Fitting a helical minibinder to a mixed polar and nonpolar surface

A site that mixes exposed hydrophobic side chains, arginines and accessible backbone poses a chemical problem: a binder must cover the greasy parts while compensating polar groups for the water they lose. Here the site lay on 2-amino-4-hydroxy-6-hydroxymethyldihydropteridine pyrophosphokinase, a folate biosynthesis enzyme from Pseudomonadota. All structures and binding outcomes were computed, not measured.

Target sequence: MDVVGVLESVPFPVSAFVGLGANLGDPVCAVRHAVAELARIAVTRVERVSSLYRTTPVDAAGPDFINAVAEVRTALPALDLLAALHEIEHRSHRVRTYRNAPRTLDLDLLLYADTALALPGLVVPHPRMWERAFVLIPLAEIAPEKVSNSLMEAVASQAVCRVGSAESVSTPEAG

Starting binder, 75 residues: SEEEKRKAKIFRELLKILVKEVFEAREKAKKEVEKIAKEHGLSEEQKLKLIGLAQGAINEVAYETAKEIHKILNQ

Here is the predicted structure of the unmutated complex.
Amino acid sequence: MDVVGVLESVPFPVSAFVGLGANLGDPVCAVRHAVAELARIAVTRVERVSSLYRTTPVDAAGPDFINAVAEVRTALPALDLLAALHEIEHRSHRVRTYRNAPRTLDLDLLLYADTALALPGLVVPHPRMWERAFVLIPLAEIAPEKVSNSLMEAVASQAVCRVGSAESVSTPEAG
Amino acid sequence: SEEEKRKAKIFRELLKILVKEVFEAREKAKKEVEKIAKEHGLSEEQKLKLIGLAQGAINEVAYETAKEIHKILNQ
């Protein structure tokens, strides 16, 4: 049974949540561009986007991360959506030439509808999302029903600071 | 079930067609707007906004089409 067969029990289009993170070059620009790229995924619509948040890596040397969470509505099965996310990451990484630095952009599939999937290369809910303030805080901003008070309390000691909007420039309304 | 499996296969096959058509239509729309912009001397900013509008409209139609395909298959 493939991923499409699992989705028979949920309505399409489905809500999915994507974690975005970057820490090299201009990470604010990288995250904002990634949000725009999500809107270009076929048969997918960006529904909501959190603010940008800054986090300090606890166990690693390196620059602060800029993180956000986006909700998309999609007709893609989970594996196809994941492949589209990987393609966005891959295009972002193609411009790197010489640094041995970590990836400039990470996109994680956090949630896909209200399903639990454990497939080769895909686990949703994302197994580490529930312990990460840089996921839970932006997620709670746009979907508070997904994050209980006890989950928020469990990550309260992790330093995460809201720093701006994930959307670049407002498009004038057609008139 | 066997019927649900059949519906899922049909949906995925129709989605592959739709996705291919979306990419082709978006590229064609971009090229046509670029041609018009060059012919009439539109600014770079105007050209990019018009491409965005055209490609956005294609995405919206495709999204609604996928939704209708799913609805039809689940009648």

The binder began with F11, L15, L18 and V19 of its first helix against target F12, A75, V43 and A42, respectively. On its second helix, N59 hydrogen-bonded to target backbone, Y63 lay across target V43, T44 and R45, and E60 and E64 paired with target R45. Each variant was made by editing the running best binder.

Following E21->K, E24->K, R26->Q and G56->E, the predicted complex was more stable than the starting one. Q26 kept the hydrogen bond to the backbone of target R40 while removing a positive charge beside it, and E56 added a salt bridge to that arginine. Neither lysine made steady contact. Better charge matching probably helped, though no edit was isolated. This variant became the running best.

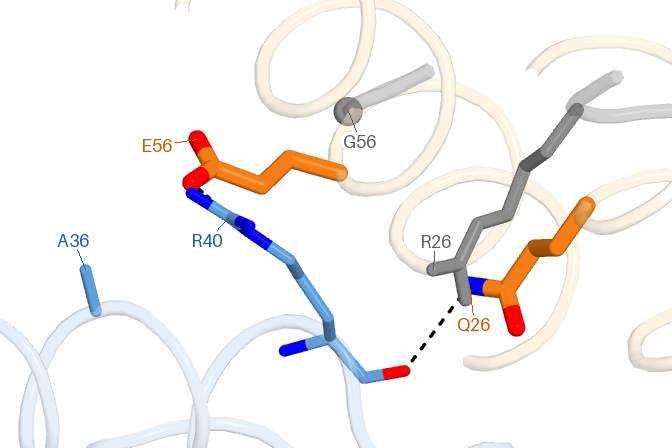
R26->Q and G56->E near target A36 and R40, with old side chains gray, new ones orange and target residues blue. Throughout, dashed lines are the polar contacts of just the one model drawn; the text goes by what most predictions agree on, which may be fewer bonds.

R12->K, L18->Y, V22->P and E60->L came next, and their predicted consequence was a large loss in binding. No reliable placement emerged for the binder. L18 and V22 had rested on target V43 and A42, and E60 had paired with target R45. Proline could have disrupted the helix, and leucine cannot form a salt bridge. The edits were discarded.

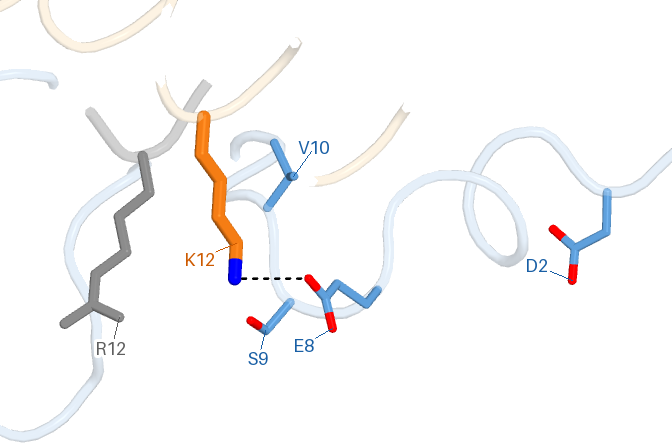
R12->K near target D2, E8, S9 and V10.

For R12->N, K47->M and A66->V, the computed verdict was an improved binder. A66 had touched target F12 in the running best, whereas V66 reached target V43 and A75, plausibly filling nonpolar space with its two extra methyl groups. N12 gained a contact with target V3 and may also have contributed, while M47 had no steady partner. All three edits were carried forward.

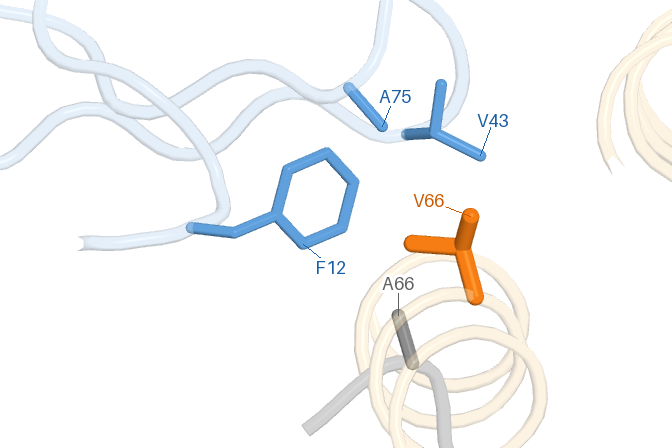
A66->V beside target F12, V43 and A75.

When A8->L, E60->R and A62->M were made, predicted binding went down sharply. The variant had no dependable bound structure. E60 had formed a salt bridge with target R45, so arginine may have turned attraction into repulsion. The alanines had sat against target V4 and just within reach of target V43, where larger groups might crowd. The running best stood.

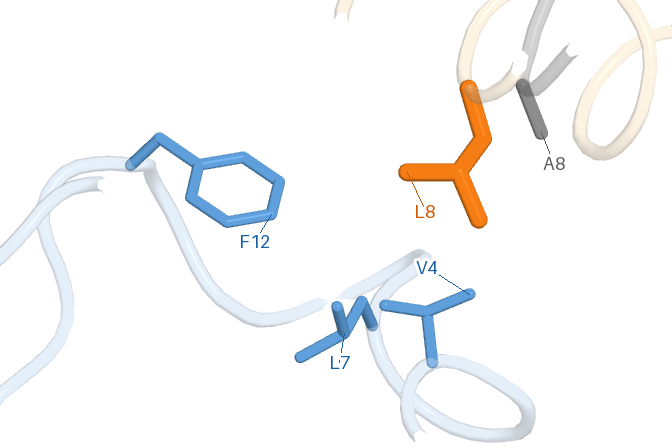
A8->L near target V4, L7 and F12.

With A8->L, E56->D and E60->F, modelled affinity fell steeply. The shorter D56 kept the salt bridge to target R40 but no longer nestled against it or target A39. F60 gave up the pairing with target R45, and L8 lost alanine's contact with target V4. Larger hydrophobic side chains had bought no new contact, and the variant was dropped.

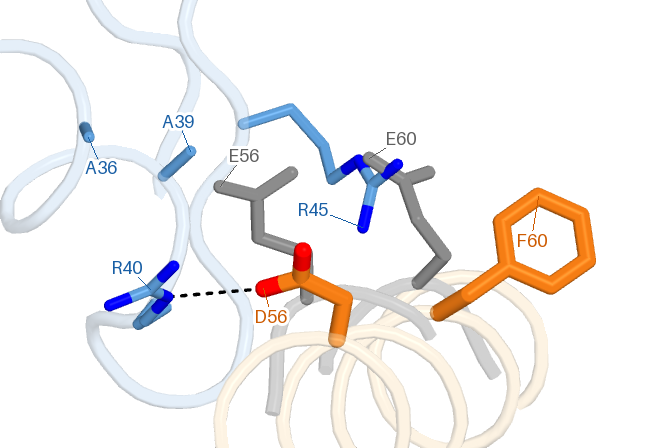
E56->D and E60->F with target A36, A39, R40 and R45.

My read on F23->K and E56->N, from the predictions, was a gain in affinity. N56 still leaned on target R40, without glutamate's salt bridge or its contact with target A39. Position 23 had no steady partner before or after. The contacts did not explain the gain, but the salt bridge was evidently dispensable here. Both edits joined the running best.

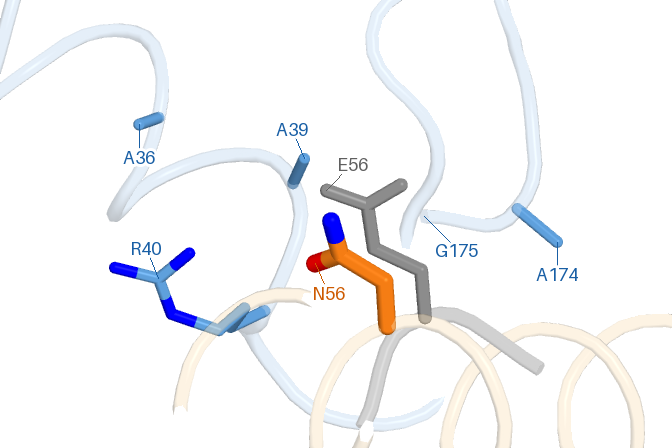
E56->N near target A36, A39 and R40.

Following L48->I and Q55->Y, the modelled complex was far less stable, and its geometry was uncertain. L48 had made no lasting contact, whereas Q55 had lain against target R40. A rigid ring may have fitted poorly where flexible glutamine had sat, although β-branched isoleucine could also have weakened the helix. Neither edit was kept.

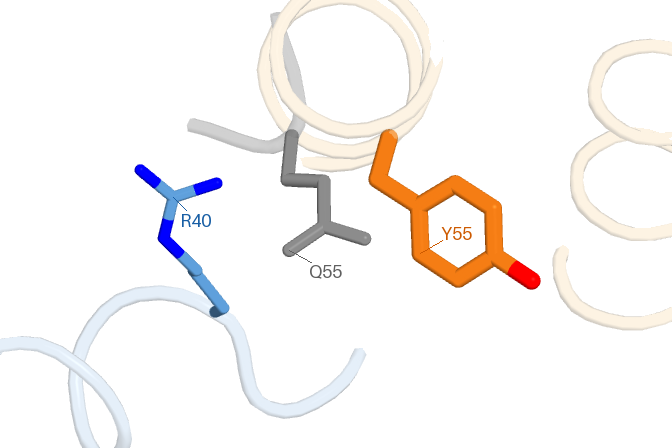
Q55->Y beside target R40.

K21->L, N56->L and V66->A brought a large predicted loss in complex formation. L56 touched target A39 instead of target R40, and position 21 stayed out of contact. V66, which by now spanned target F12, V43 and A75, gave way to an alanine that reached only the first. Thinner coverage of that patch was one likely cost, and the running best was retained.

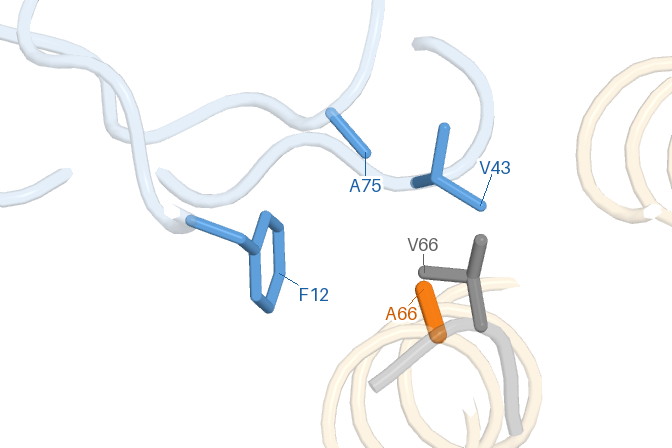
V66->A with target F12, V43 and A75.

For N59->R and Y63->F, the computed verdict was a severely impaired binder with no convincing docked position. N59 had hydrogen-bonded to the backbone of target A39, I41, V43 and T44. A compact amide both donates and accepts such bonds, which the long arginine side chain cannot imitate. Y63 also lost its hydroxyl, but the two effects could not be separated. Both edits were set aside.

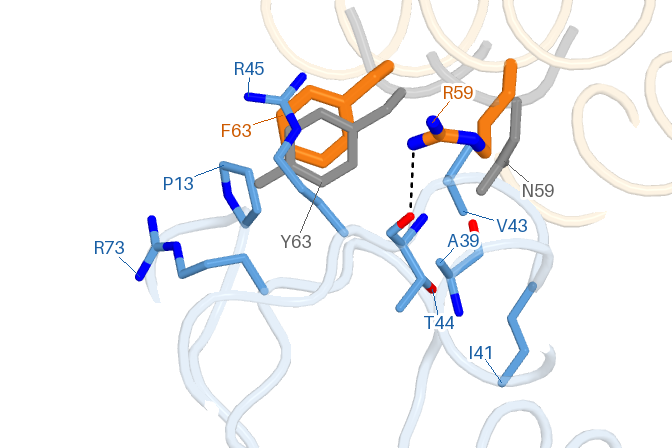
N59->R and Y63->F with target P13, A39, I41, V43, T44, R45 and R73.

When L15->N, E45->L and L48->E were introduced, expected binding went far down. L15 had covered target V43, while N15 instead hydrogen-bonded to the backbone of target A75. E48 only grazed target R40, and L45 found no partner. The binder shifted, and its F11 left target L7. The new hydrogen bond apparently did not repay the lost nonpolar contact, and the variant was rejected.

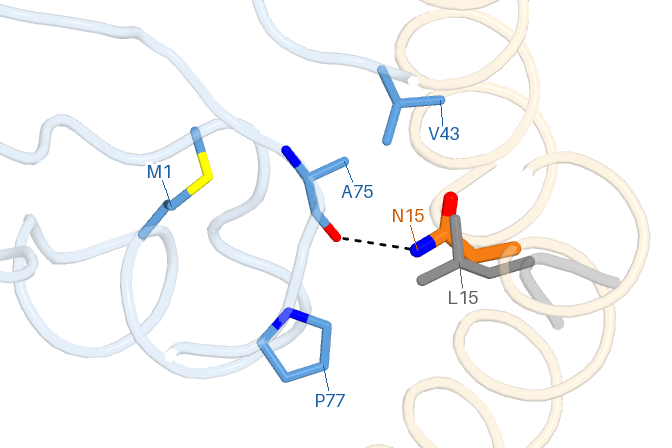
L15->N near target M1, V43, A75 and P77.

With V19->G and V66->Y, predicted affinity fell greatly, and the binder could not be placed reliably. Glycine removed the side chain that had met target A42, and it tends to loosen helices. Tyrosine was perhaps too large for valine's place among target F12, V43 and A75. The running best was unchanged.

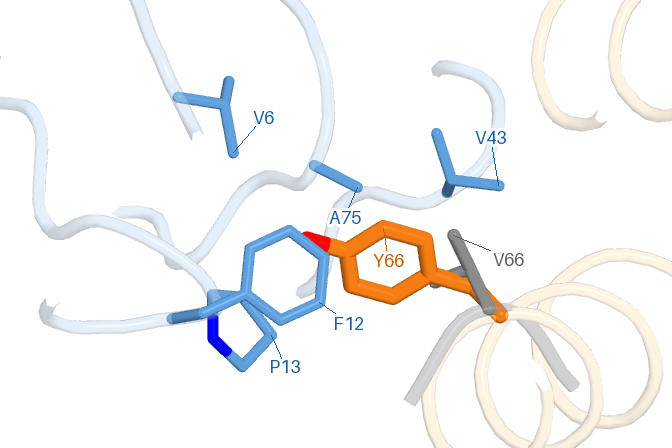
V66->Y, laid onto the earlier design's pose, near target F12, V43 and A75.

My read on V19->F, Q26->M, Q55->Y and V61->A was a large loss in computed affinity. With no trustworthy complex, only the old contacts offered clues. Methionine could not replace the hydrogen bond from Q26 to the backbone of target R40, and the new rings may have crowded target A42 and R40. V61 had made no steady contact. None of these edits advanced.

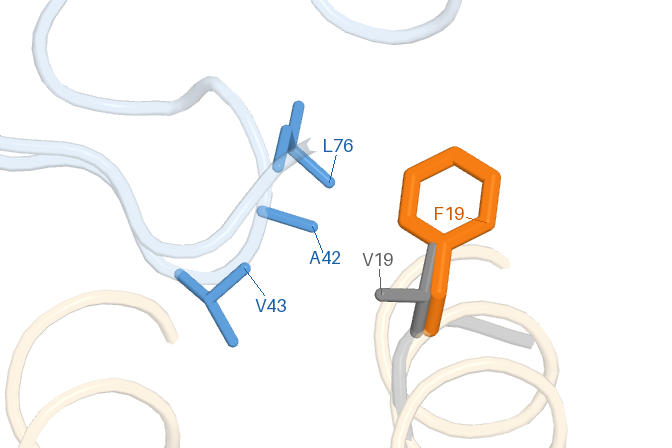
V19->F, laid onto the earlier design's pose, near target A42, V43 and L76.

Following K16->F and V66->A, the predicted complex was less stable. Position 16 had no steady partner in either form, while alanine at 66 again kept target F12 and lost target V43 and A75. This repetition strengthened the case for valine, although the edit never appeared alone. The running best kept K16 and V66.

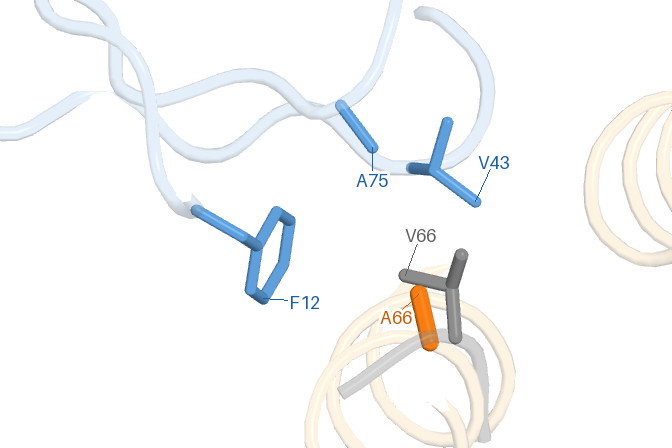
V66->A next to target F12, V43 and A75.

L18->A, V19->T and K67->R produced a predicted loss in binding. A18 no longer reached target V43, and T19 merely brushed target A42, V43 and L76, where valine had sat firmly on the first. R67 traded target P13 for target F12 and remained near the like charge of target R45. The binder shifted, possibly because its first helix had less hydrophobic grip. The edits were dropped.

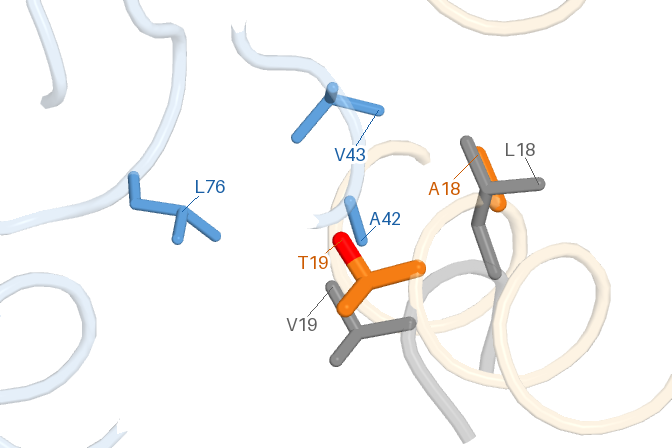
V19->T and L18->A near target A42, V43 and L76.

For A8->I, F11->L, K16->V and E44->Y, the modelled verdict was an impaired binder. F11 had spanned target L7 and F12, but L11 reached only the latter, while I8 firmed up its contact with the former. Y44 lost a glancing touch on target R96, and V16 had no partner. Two aliphatic groups may have substituted poorly for one broad ring. The running best stood.

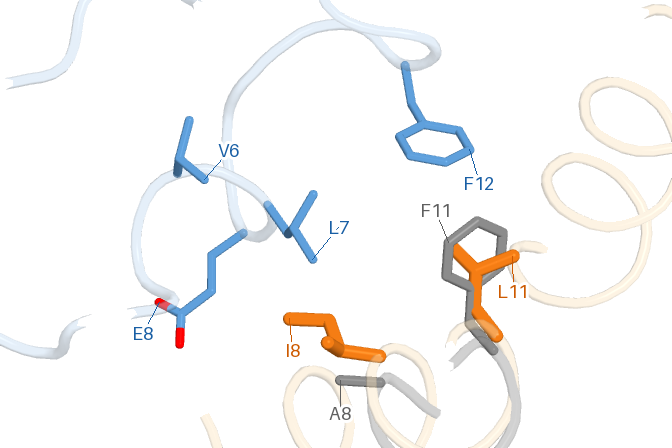
F11->L and A8->I with target V6, L7, E8 and F12.

When L53->I, N56->H, A62->L and Y63->Q were made, predicted binding went down drastically, leaving no credible bound arrangement. Y63 had covered target P13, V43, T44, R45 and R73, a surface glutamine would struggle to match. Added bulk at 56 and 62 might also have crowded target R40 and V43, while L53 had been out of contact. This variant was discarded.

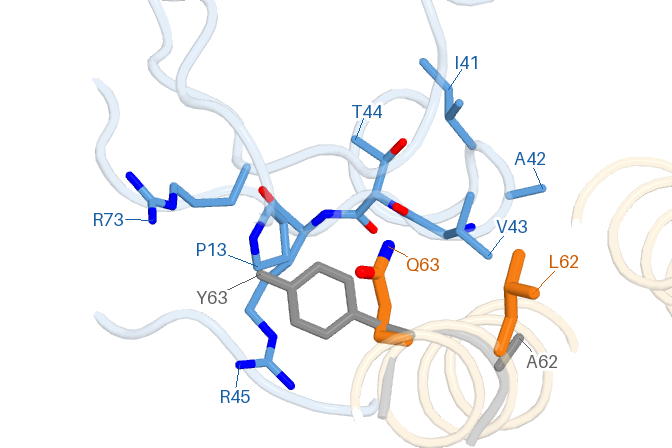
Y63->Q and A62->L, laid onto the earlier design's pose, near target P13, V43, T44, R45 and R73.

The overall best design came from the sixth variant and was predicted to bind far better than the start, with a confidently modelled interface. It carried R12->N, E21->K, F23->K, E24->K, R26->Q, K47->M, G56->N and A66->V.

Final sequence: SEEEKRKAKIFNELLKILVKKVKKAQEKAKKEVEKIAKEHGLSEEQMLKLIGLAQNAINEVAYETVKEIHKILNQ

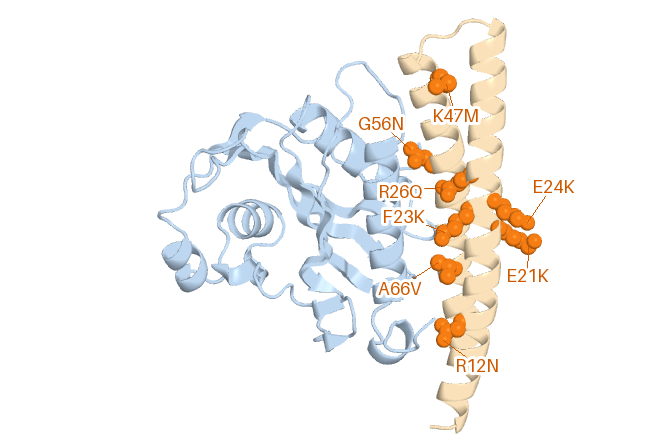
The whole final complex, with the target pale blue, the binder pale orange and side chains that differ from the start as orange spheres.

The predictions favored a closely sized hydrophobic face: binder F11 on target L7 and F12, L15 and L18 on target V43, V19 and V22 on target A42, and V66 among target F12, V43 and A75. Beside it, they favored a broad tyrosine ring at binder position 63 and a compact asparagine at 59 to bond with target backbone. The two main arginines were met differently, target R45 by acidic binder E60 and E64, and target R40 by the neutral amides of binder Q26, Q55 and N56.

Because edits came in groups, the preference at any single position remained an inference. Taken together, the predictions argued against shrinking the hydrophobic contacts or making them polar, adding bulk at binder positions 19, 55, 62 or 66, giving up the acid at 60, replacing N59 or Y63, and putting proline or glycine into the contacting stretch of the first helix.